Nanobody substitutions at an acidic surface of the phage PhiH1 repressor

The surface covered by the nanobody lay near the C-terminus of the phage PhiH1 repressor protein from Haloarcula, where a loop and its neighbouring helices presented acidic side chains interspersed with hydrophobic ones. All structures were computed, and every effect on binding described here came from calculation rather than experiment.

Target sequence: MAVEPPDELKLTETDFLILSVLRDGRNIPANIALDIDRARNYINQRMPYLLDYGLVEKIGPYEDSGLYELTERGRLAYEHRAEYHHDGVDFDELLDELVDED

Starting nanobody: DVQLVESGGGVVQPGGSLRLSCVASGYSISNLAVGWYRQAPGKEREKVAHIKTDGRTDYADSAKGRFTISRDESKNTVYLQMNSLRPEDTAAYYCRALSVRTGLVYWGQGTLVTVSS

The predicted pose of the binder on its target:
């Protein structure tokens, strides 16, 4: 059962591992789960959060195609992942500013 | 180390104007997203205006049409021009900057604006 994501951007270690796999190209949860050594069910639970945050998007003509890729915002989230953990950082606003610079 | 110093506050009658300045040091404002916030006694701090590194601006509804945010990179300064001031604009005004390189947020010490008849 998917839990509605919080209003503010909250990412887990698994989220960043998912993003790291998707840097190499579009992929499906089953492959991602194997690459990062996590249960496929847990990857599927995180994808709605990453979609809602705008970090990934689904690819293909069907809603349940299973194929995902990074957005520009998602690529930037991974690139700046070290800053996510620093005190005094506004990560959501940082991503908003960086996407707009393109 | 980034420091922000606000100035330009004061006492003004309703309908008057003030220009606030936020001078940044230790970092170029070309890499800062800067906003003006205000806090009246007993109220929460609220955003008034914001300017992105690309120059795009955004305003709170209470400020639209009366306030203008701008910047001068040669002086490393962000301005808030406040026109048609009202008693409800009375507050401490703070400059807030976000580094687009690190995501770190910096606050100034504030400048007081009093609008009274």
């Amino acid at each position: 059962m998917a839990v509605e994501p919080p209003d503010e951007l909250k990412l887990t270690e698994t989220d960043f591992l998912i993003l790291s796999v998707l840097r190499d190209g579009r992929n499906i949860p089953a492959n991602i789960a194997l690459d990062i050594d996590r249960a496929r069910n847990y990857i599927n639970q995180r994808m709605p959060y990453l979609l809602d945050y705008g970090l990934v998007e689904k690819i293909g003509p069907y809603e349940d195609s299973g194929l995902y890729e990074l957005t520009e915002r998602g690529r930037l989230a991974y690139e700046h992942r070290a800053e996510y953990h620093h005190d005094g950082v506004d990560f959501d606003e940082l991503l908003d500013e960086l996407v707009d610079e393109d | 180390d980034v420091q922000l110093v606000e100035s330009g506050g004061g006492v003004v009658q309703p309908g008057g104007s003030l220009r606030l300045s936020c001078v940044a040091s230790g970092y170029s404002i070309s890499n800062l997203a800067v906003g003006w916030y205000r806090q009246a006694p007993g109220k929460e701090r609220e955003k008034v205006a914001h300017i992105k590194t690309d120059g795009r601006t955004d305003y709170a509804d209470s400020a639209k049409g009366r306030f203008t945010i701008s910047r001068d990179e040669s002086k490393n300064t962000v301005y808030l021009q406040m026109n048609s001031l009202r008693p409800e604009d009375t507050a401490a005004y703070y400059c807030r900057a976000l580094s687009v390189r690190t995501g770190l947020v910096y606050w100034g010490q504030g400048t007081l604006v009093t609008v009274s008849s």

Numbering ran sequentially along each chain, without an antibody scheme. Initially, binder A33 in CDR1 and K52 in CDR2 rested against target E97, while binder H50 hydrogen-bonded to target E93. CDR3 lay along the target from G88 to E97, making salt bridges, backbone hydrogen bonds and packing contacts. Each round introduced two substitutions into the current lead, the best binder so far, and was judged against it.

Round 1. K52H replaced a lysine lying against target E97, and S99R a serine that grazed target L94. The pair was predicted to impair binding and was dropped. No reliable pose emerged, so contacts could not explain the loss.

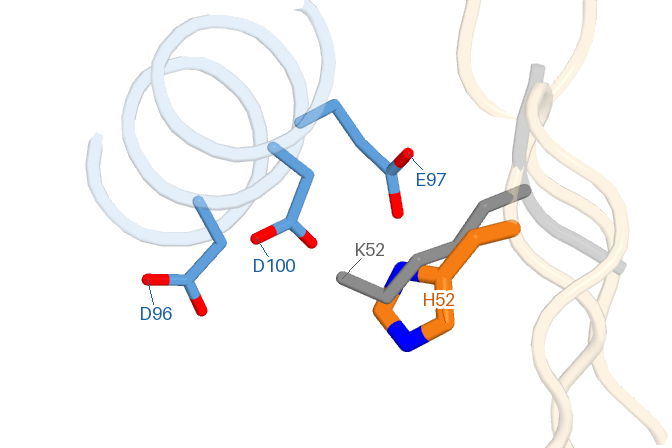
K52H near target D96, E97 and D100, with the old side chain in gray, the new in orange and target residues in blue. Only one of the repeated predictions is pictured each time, with dashes for its possible hydrogen bonds; some don't hold up in repeat predictions, and the text doesn't count them.

Round 2. L98M altered a leucine packed against target E93 and L94, while T102D altered a threonine at the fringe of target E83, V89 and L94. Predicted affinity fell sharply. The variant could not be placed with confidence, and an added carboxylate may have been unwelcome on so acidic a surface.

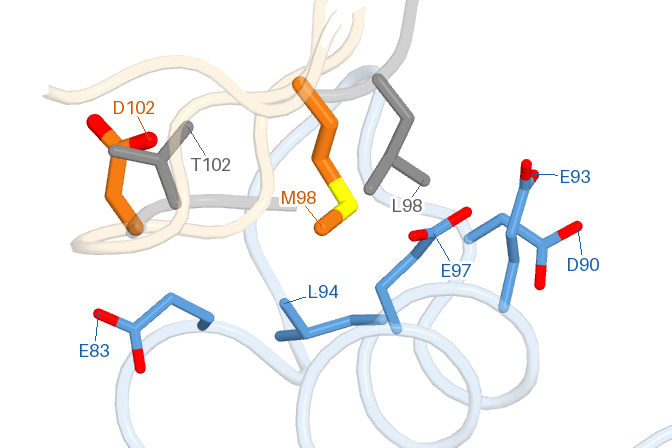
L98M and T102D beside target E83, E93 and L94.

Round 3. K52H, at the contact with target E97, was paired with T53V, where threonine had only brushed target E97 and E101. The modelled interface improved, and this variant became the current lead. Binder H52 and the V53 backbone both hydrogen-bonded to target E97, and binder H50 switched its bond there from target E93. Gathering donors around one carboxylate probably helped, although neither substitution was isolated.

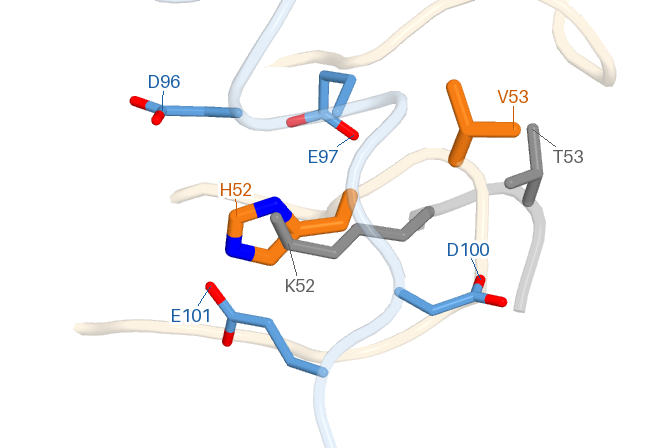
K52H and T53V with target E97, D100 and E101.

Round 4. V100L enlarged a side chain resting on target E97, and L104V shortened one lying against target G88 and V89. Predicted affinity was essentially unchanged, and the current lead stood. Binder L100 additionally reached target L98 and binder R56 formed a salt bridge with target D100, but binder V104 only skimmed the loop. Gains and losses may have cancelled.

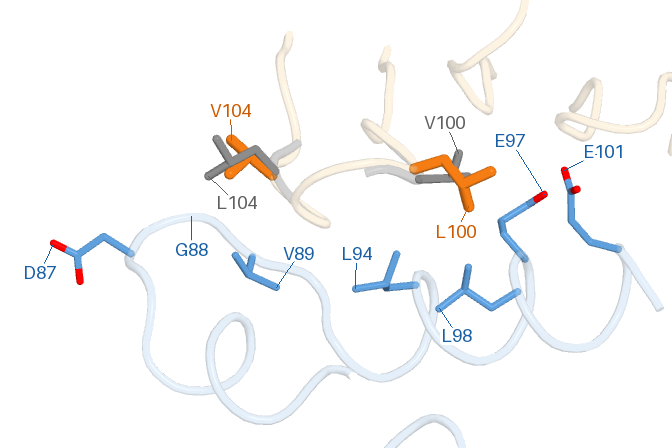
V100L and L104V near target G88, V89, E97 and L98.

Round 5. D54S replaced an aspartate with no stable partner, while L104V again shortened the leucine against target G88 and V89. Together they were expected to enhance affinity, and both were kept. Binder S54 hydrogen-bonded to target D100, which also formed a salt bridge with binder R56, and binder V53 settled against target E101. Binder V104 made only light contact. Since L104V and that salt bridge had also featured in the neutral fourth round, the likelier cause was exchanging a negative charge for a hydroxyl beside target D100.

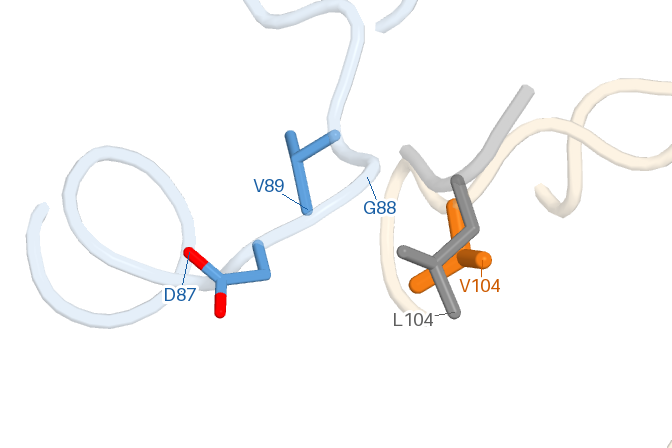
L104V alongside target D87, G88 and V89.

Round 6. A33S added a hydroxyl to the alanine against target E97, and G103D replaced a glycine whose backbone bonded to that of target D90. The modelled interface deteriorated severely, leaving no dependable pose. Aspartate may have strained the backbone pairing or repelled target D90.

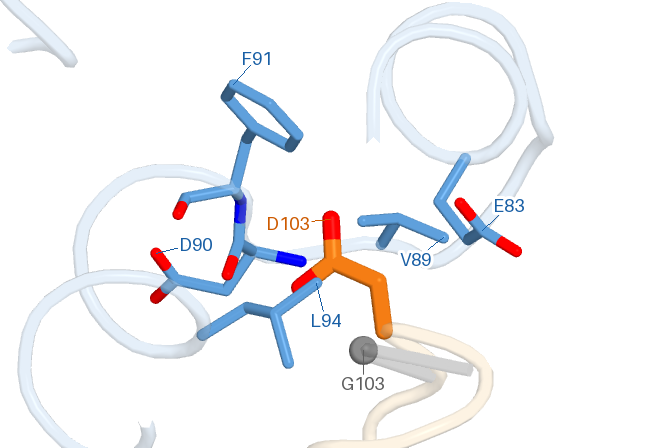
G103D, overlaid on the earlier pose, near target V89, D90 and F91.

Round 7. A33M lengthened the residue touching target E97, and R96Y removed the arginine salt-bridged to target D90 and E93. These substitutions were predicted to impair binding greatly. The binder's placement became uncertain, plausibly through lost charge pairing, crowding by methionine, or both.

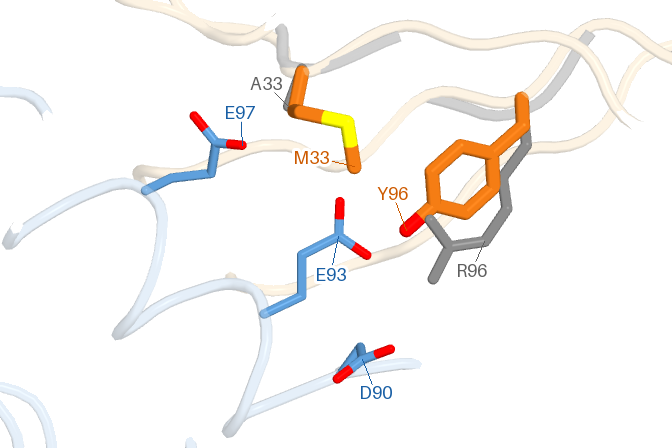
R96Y and A33M, overlaid on the earlier pose, with target D90, E93 and E97.

Round 8. L98H changed the leucine against target E93 and L94, and G103R the glycine paired with the backbone of target D90. Predicted affinity dropped steeply, and no convincing pose was found. Positive charge evidently was not sufficient, perhaps because these sites needed a hydrophobic side chain and a compact turn, respectively.

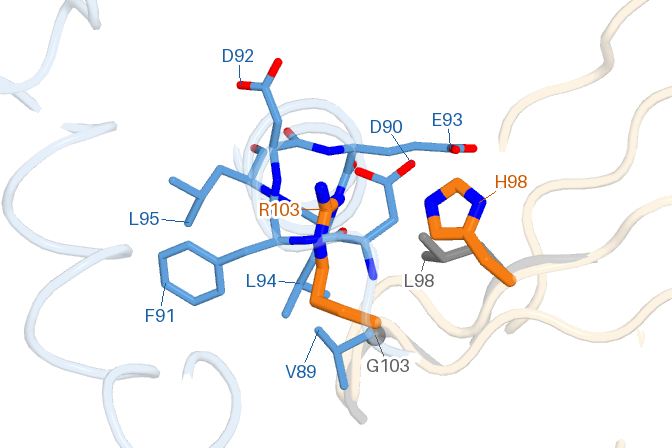
G103R and L98H, overlaid on the earlier pose, near target D90, E93 and L94.

Round 9. V100Y put an aromatic ring where valine met target E97, while T102K replaced the threonine grazing target E83, V89 and L94. The combination was expected to reduce affinity markedly. No trustworthy pose remained, possibly because the larger side chains did not fit.

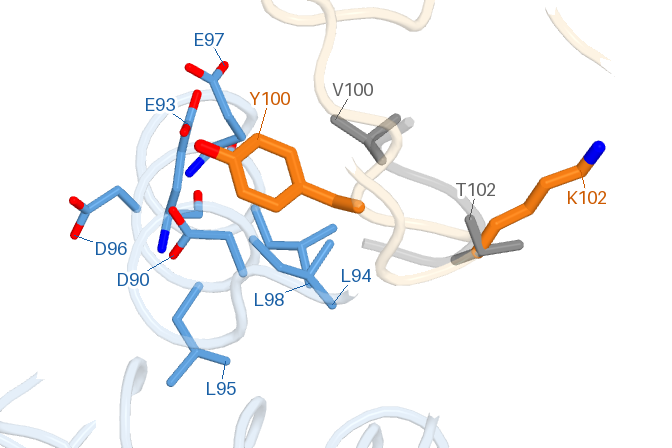
V100Y and T102K, overlaid on the earlier pose, beside target L94, E97 and L98.

Round 10. R96Y again removed the partner of target D90 and E93, now with V105Y at a residue bonded through its backbone to target G88. Predicted affinity fell heavily, with no well-defined pose. A second large loss involving R96Y suggested that the salt bridges mattered, without proving it.

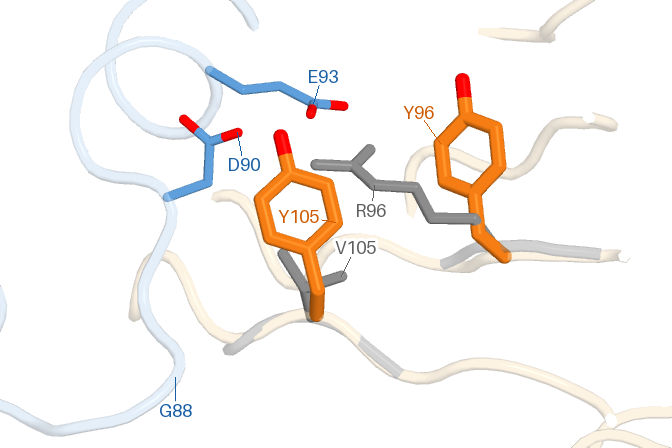
V105Y and R96Y, overlaid on the earlier pose, with target G88, D90 and E93.

Round 11. H50R replaced a histidine hydrogen-bonded to target E97, and R56D reversed the charge paired with target D100. The modelled interface deteriorated. Binder R50 gained a salt bridge with target E93, but binder D56 sat close to the like-charged target D100. That repulsion and the lost bonds probably outweighed the gain.

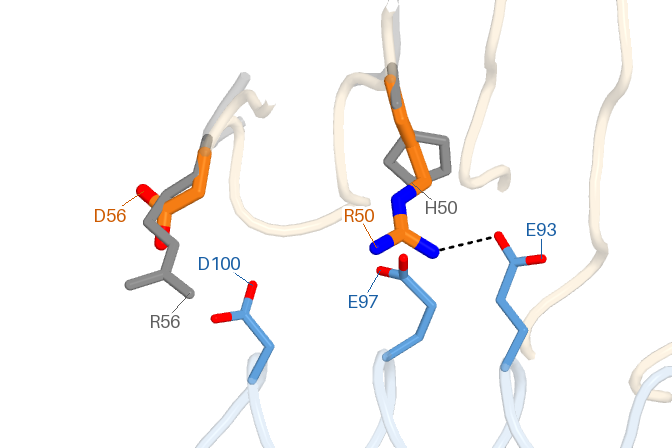
H50R and R56D near target E93, E97 and D100.

Round 12. L98Y replaced the leucine resting on target E93 and L94, and T102W the threonine brushing target E83, V89 and L94. The pair was predicted to impair binding severely. The complex could not be modelled reliably, and two bulky rings may have kept CDR3 from seating.

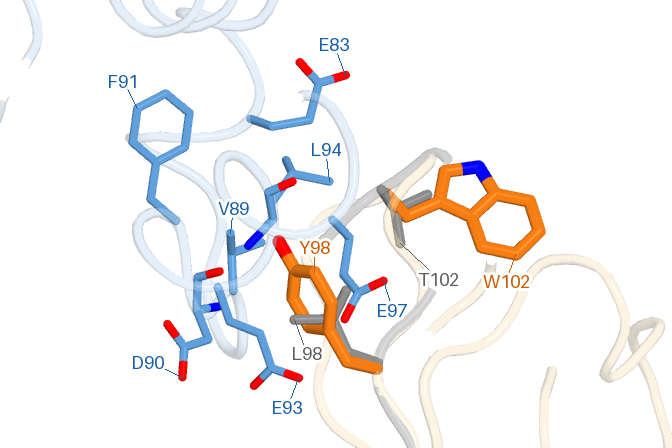
L98Y and T102W, overlaid on the earlier pose, beside target V89, E93 and L94.

Round 13. H52K and V53T restored the starting residues at two positions bonded to target E97, the second of which also touched target E101. Predicted affinity fell substantially. Binder K52 formed a salt bridge with target D100 and binder T53 added a bond to target E97, yet binder H50 returned to target E93 and the packing against target E101 disappeared. Mirroring the third round, this suggested that the histidine bonds and valine packing were worth more than another charge pair.

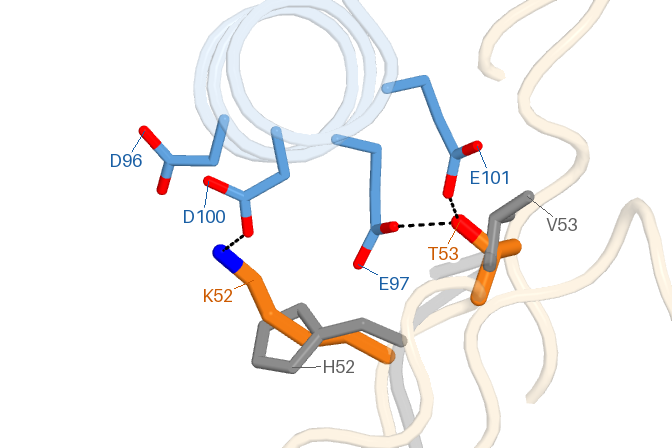
H52K and V53T with target E97, D100 and E101.

Round 14. R96H shortened the residue bridging target D90 and E93, and V104T added polarity at a faint contact with target D87, G88 and V89. This was expected to reduce affinity. Binder H96 scarcely reached target E93, and binder T104 remained peripheral. Histidine, shorter and mostly uncharged, probably could not replace the arginine.

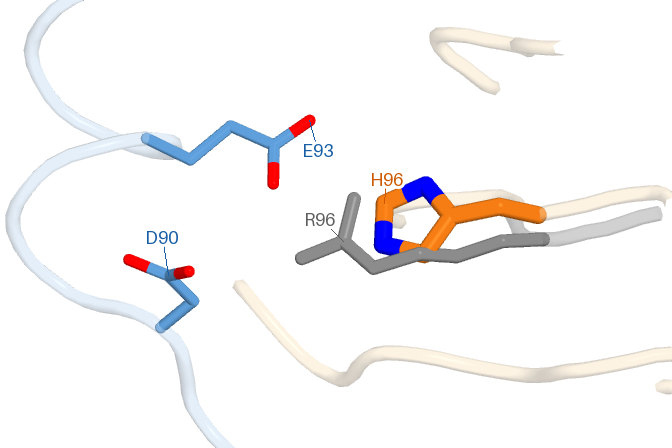
R96H beside target D90 and E93.

Round 15. S54Q lengthened the serine bonded to target D100, and L98R introduced charge where leucine met target E93 and L94. The modelled interface deteriorated greatly. The binder adopted a different pose, with its Q54 against target P48 and L51. Its R98 bonded to the backbone of target D52 and Y53 and paired with target D92, but lay near the like-charged target R73. The shift suggested that the original site no longer suited it.

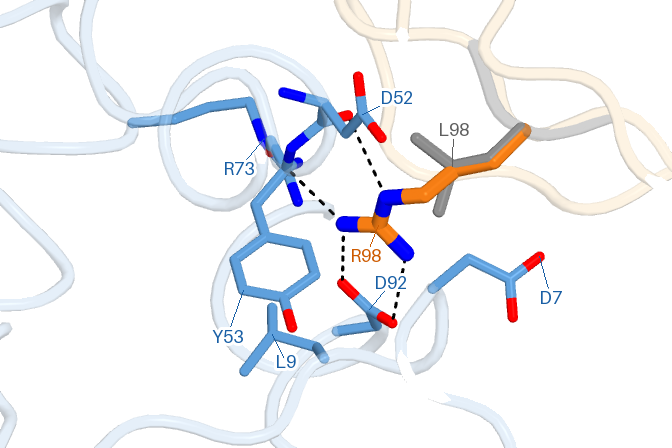
L98R, with the old binder overlaid on the new pose, near target D52, Y53, R73 and D92.

Round 16. R101P replaced an arginine that grazed target E83, and T102S trimmed the threonine skirting target E83, V89 and L94. Predicted affinity rose, and both substitutions were retained. The new residues still touched the target only lightly, but binder V100 gained packing against target L94, and binder V105 against target D90. A stiffer proline and a smaller serine may have let CDR3 settle more closely.

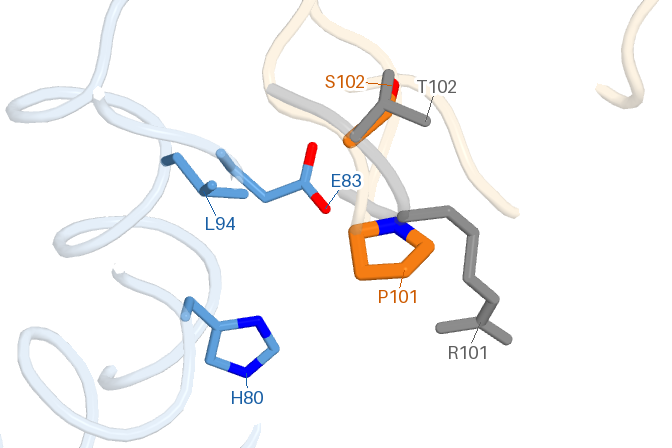
T102S and R101P near target H80, E83 and L94.

The best design came from round 16 and carried K52H, T53V, D54S, R101P, T102S and L104V. Its interface was modelled confidently, and its predicted binding was far better than that of the starting nanobody.

Final sequence: DVQLVESGGGVVQPGGSLRLSCVASGYSISNLAVGWYRQAPGKEREKVAHIHVSGRTDYADSAKGRFTISRDESKNTVYLQMNSLRPEDTAAYYCRALSVPSGVVYWGQGTLVTVSS

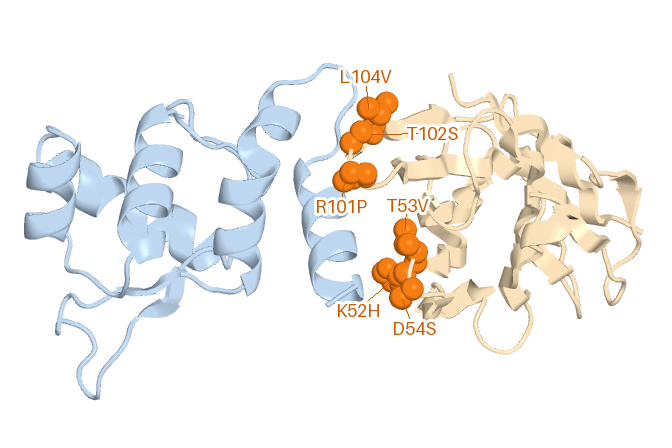
The final complex, with the target in pale blue, the binder in pale orange and side chains differing from the start as orange spheres.

Overall, the predictions favored precisely placed partners for the target's carboxylates. Target E97 was best served by hydrogen bonds from binder H50, H52 and the V53 backbone, with the small binder A33 alongside. Target D100 was matched by a hydroxyl at binder position 54 and arginine at 56, and target D90 and E93 by arginine at binder position 96. In CDR3, the models favored aliphatic L98 and V100 over target L94, backbone pairing from binder G103 and V105 to target D90 and G88, and compact residues at binder positions 101 and 102. They disfavored variants that added acids near target carboxylates, replaced binder R96, L98 or G103, or brought aromatic bulk into CDR3, although paired substitutions left each residue's individual contribution an inference.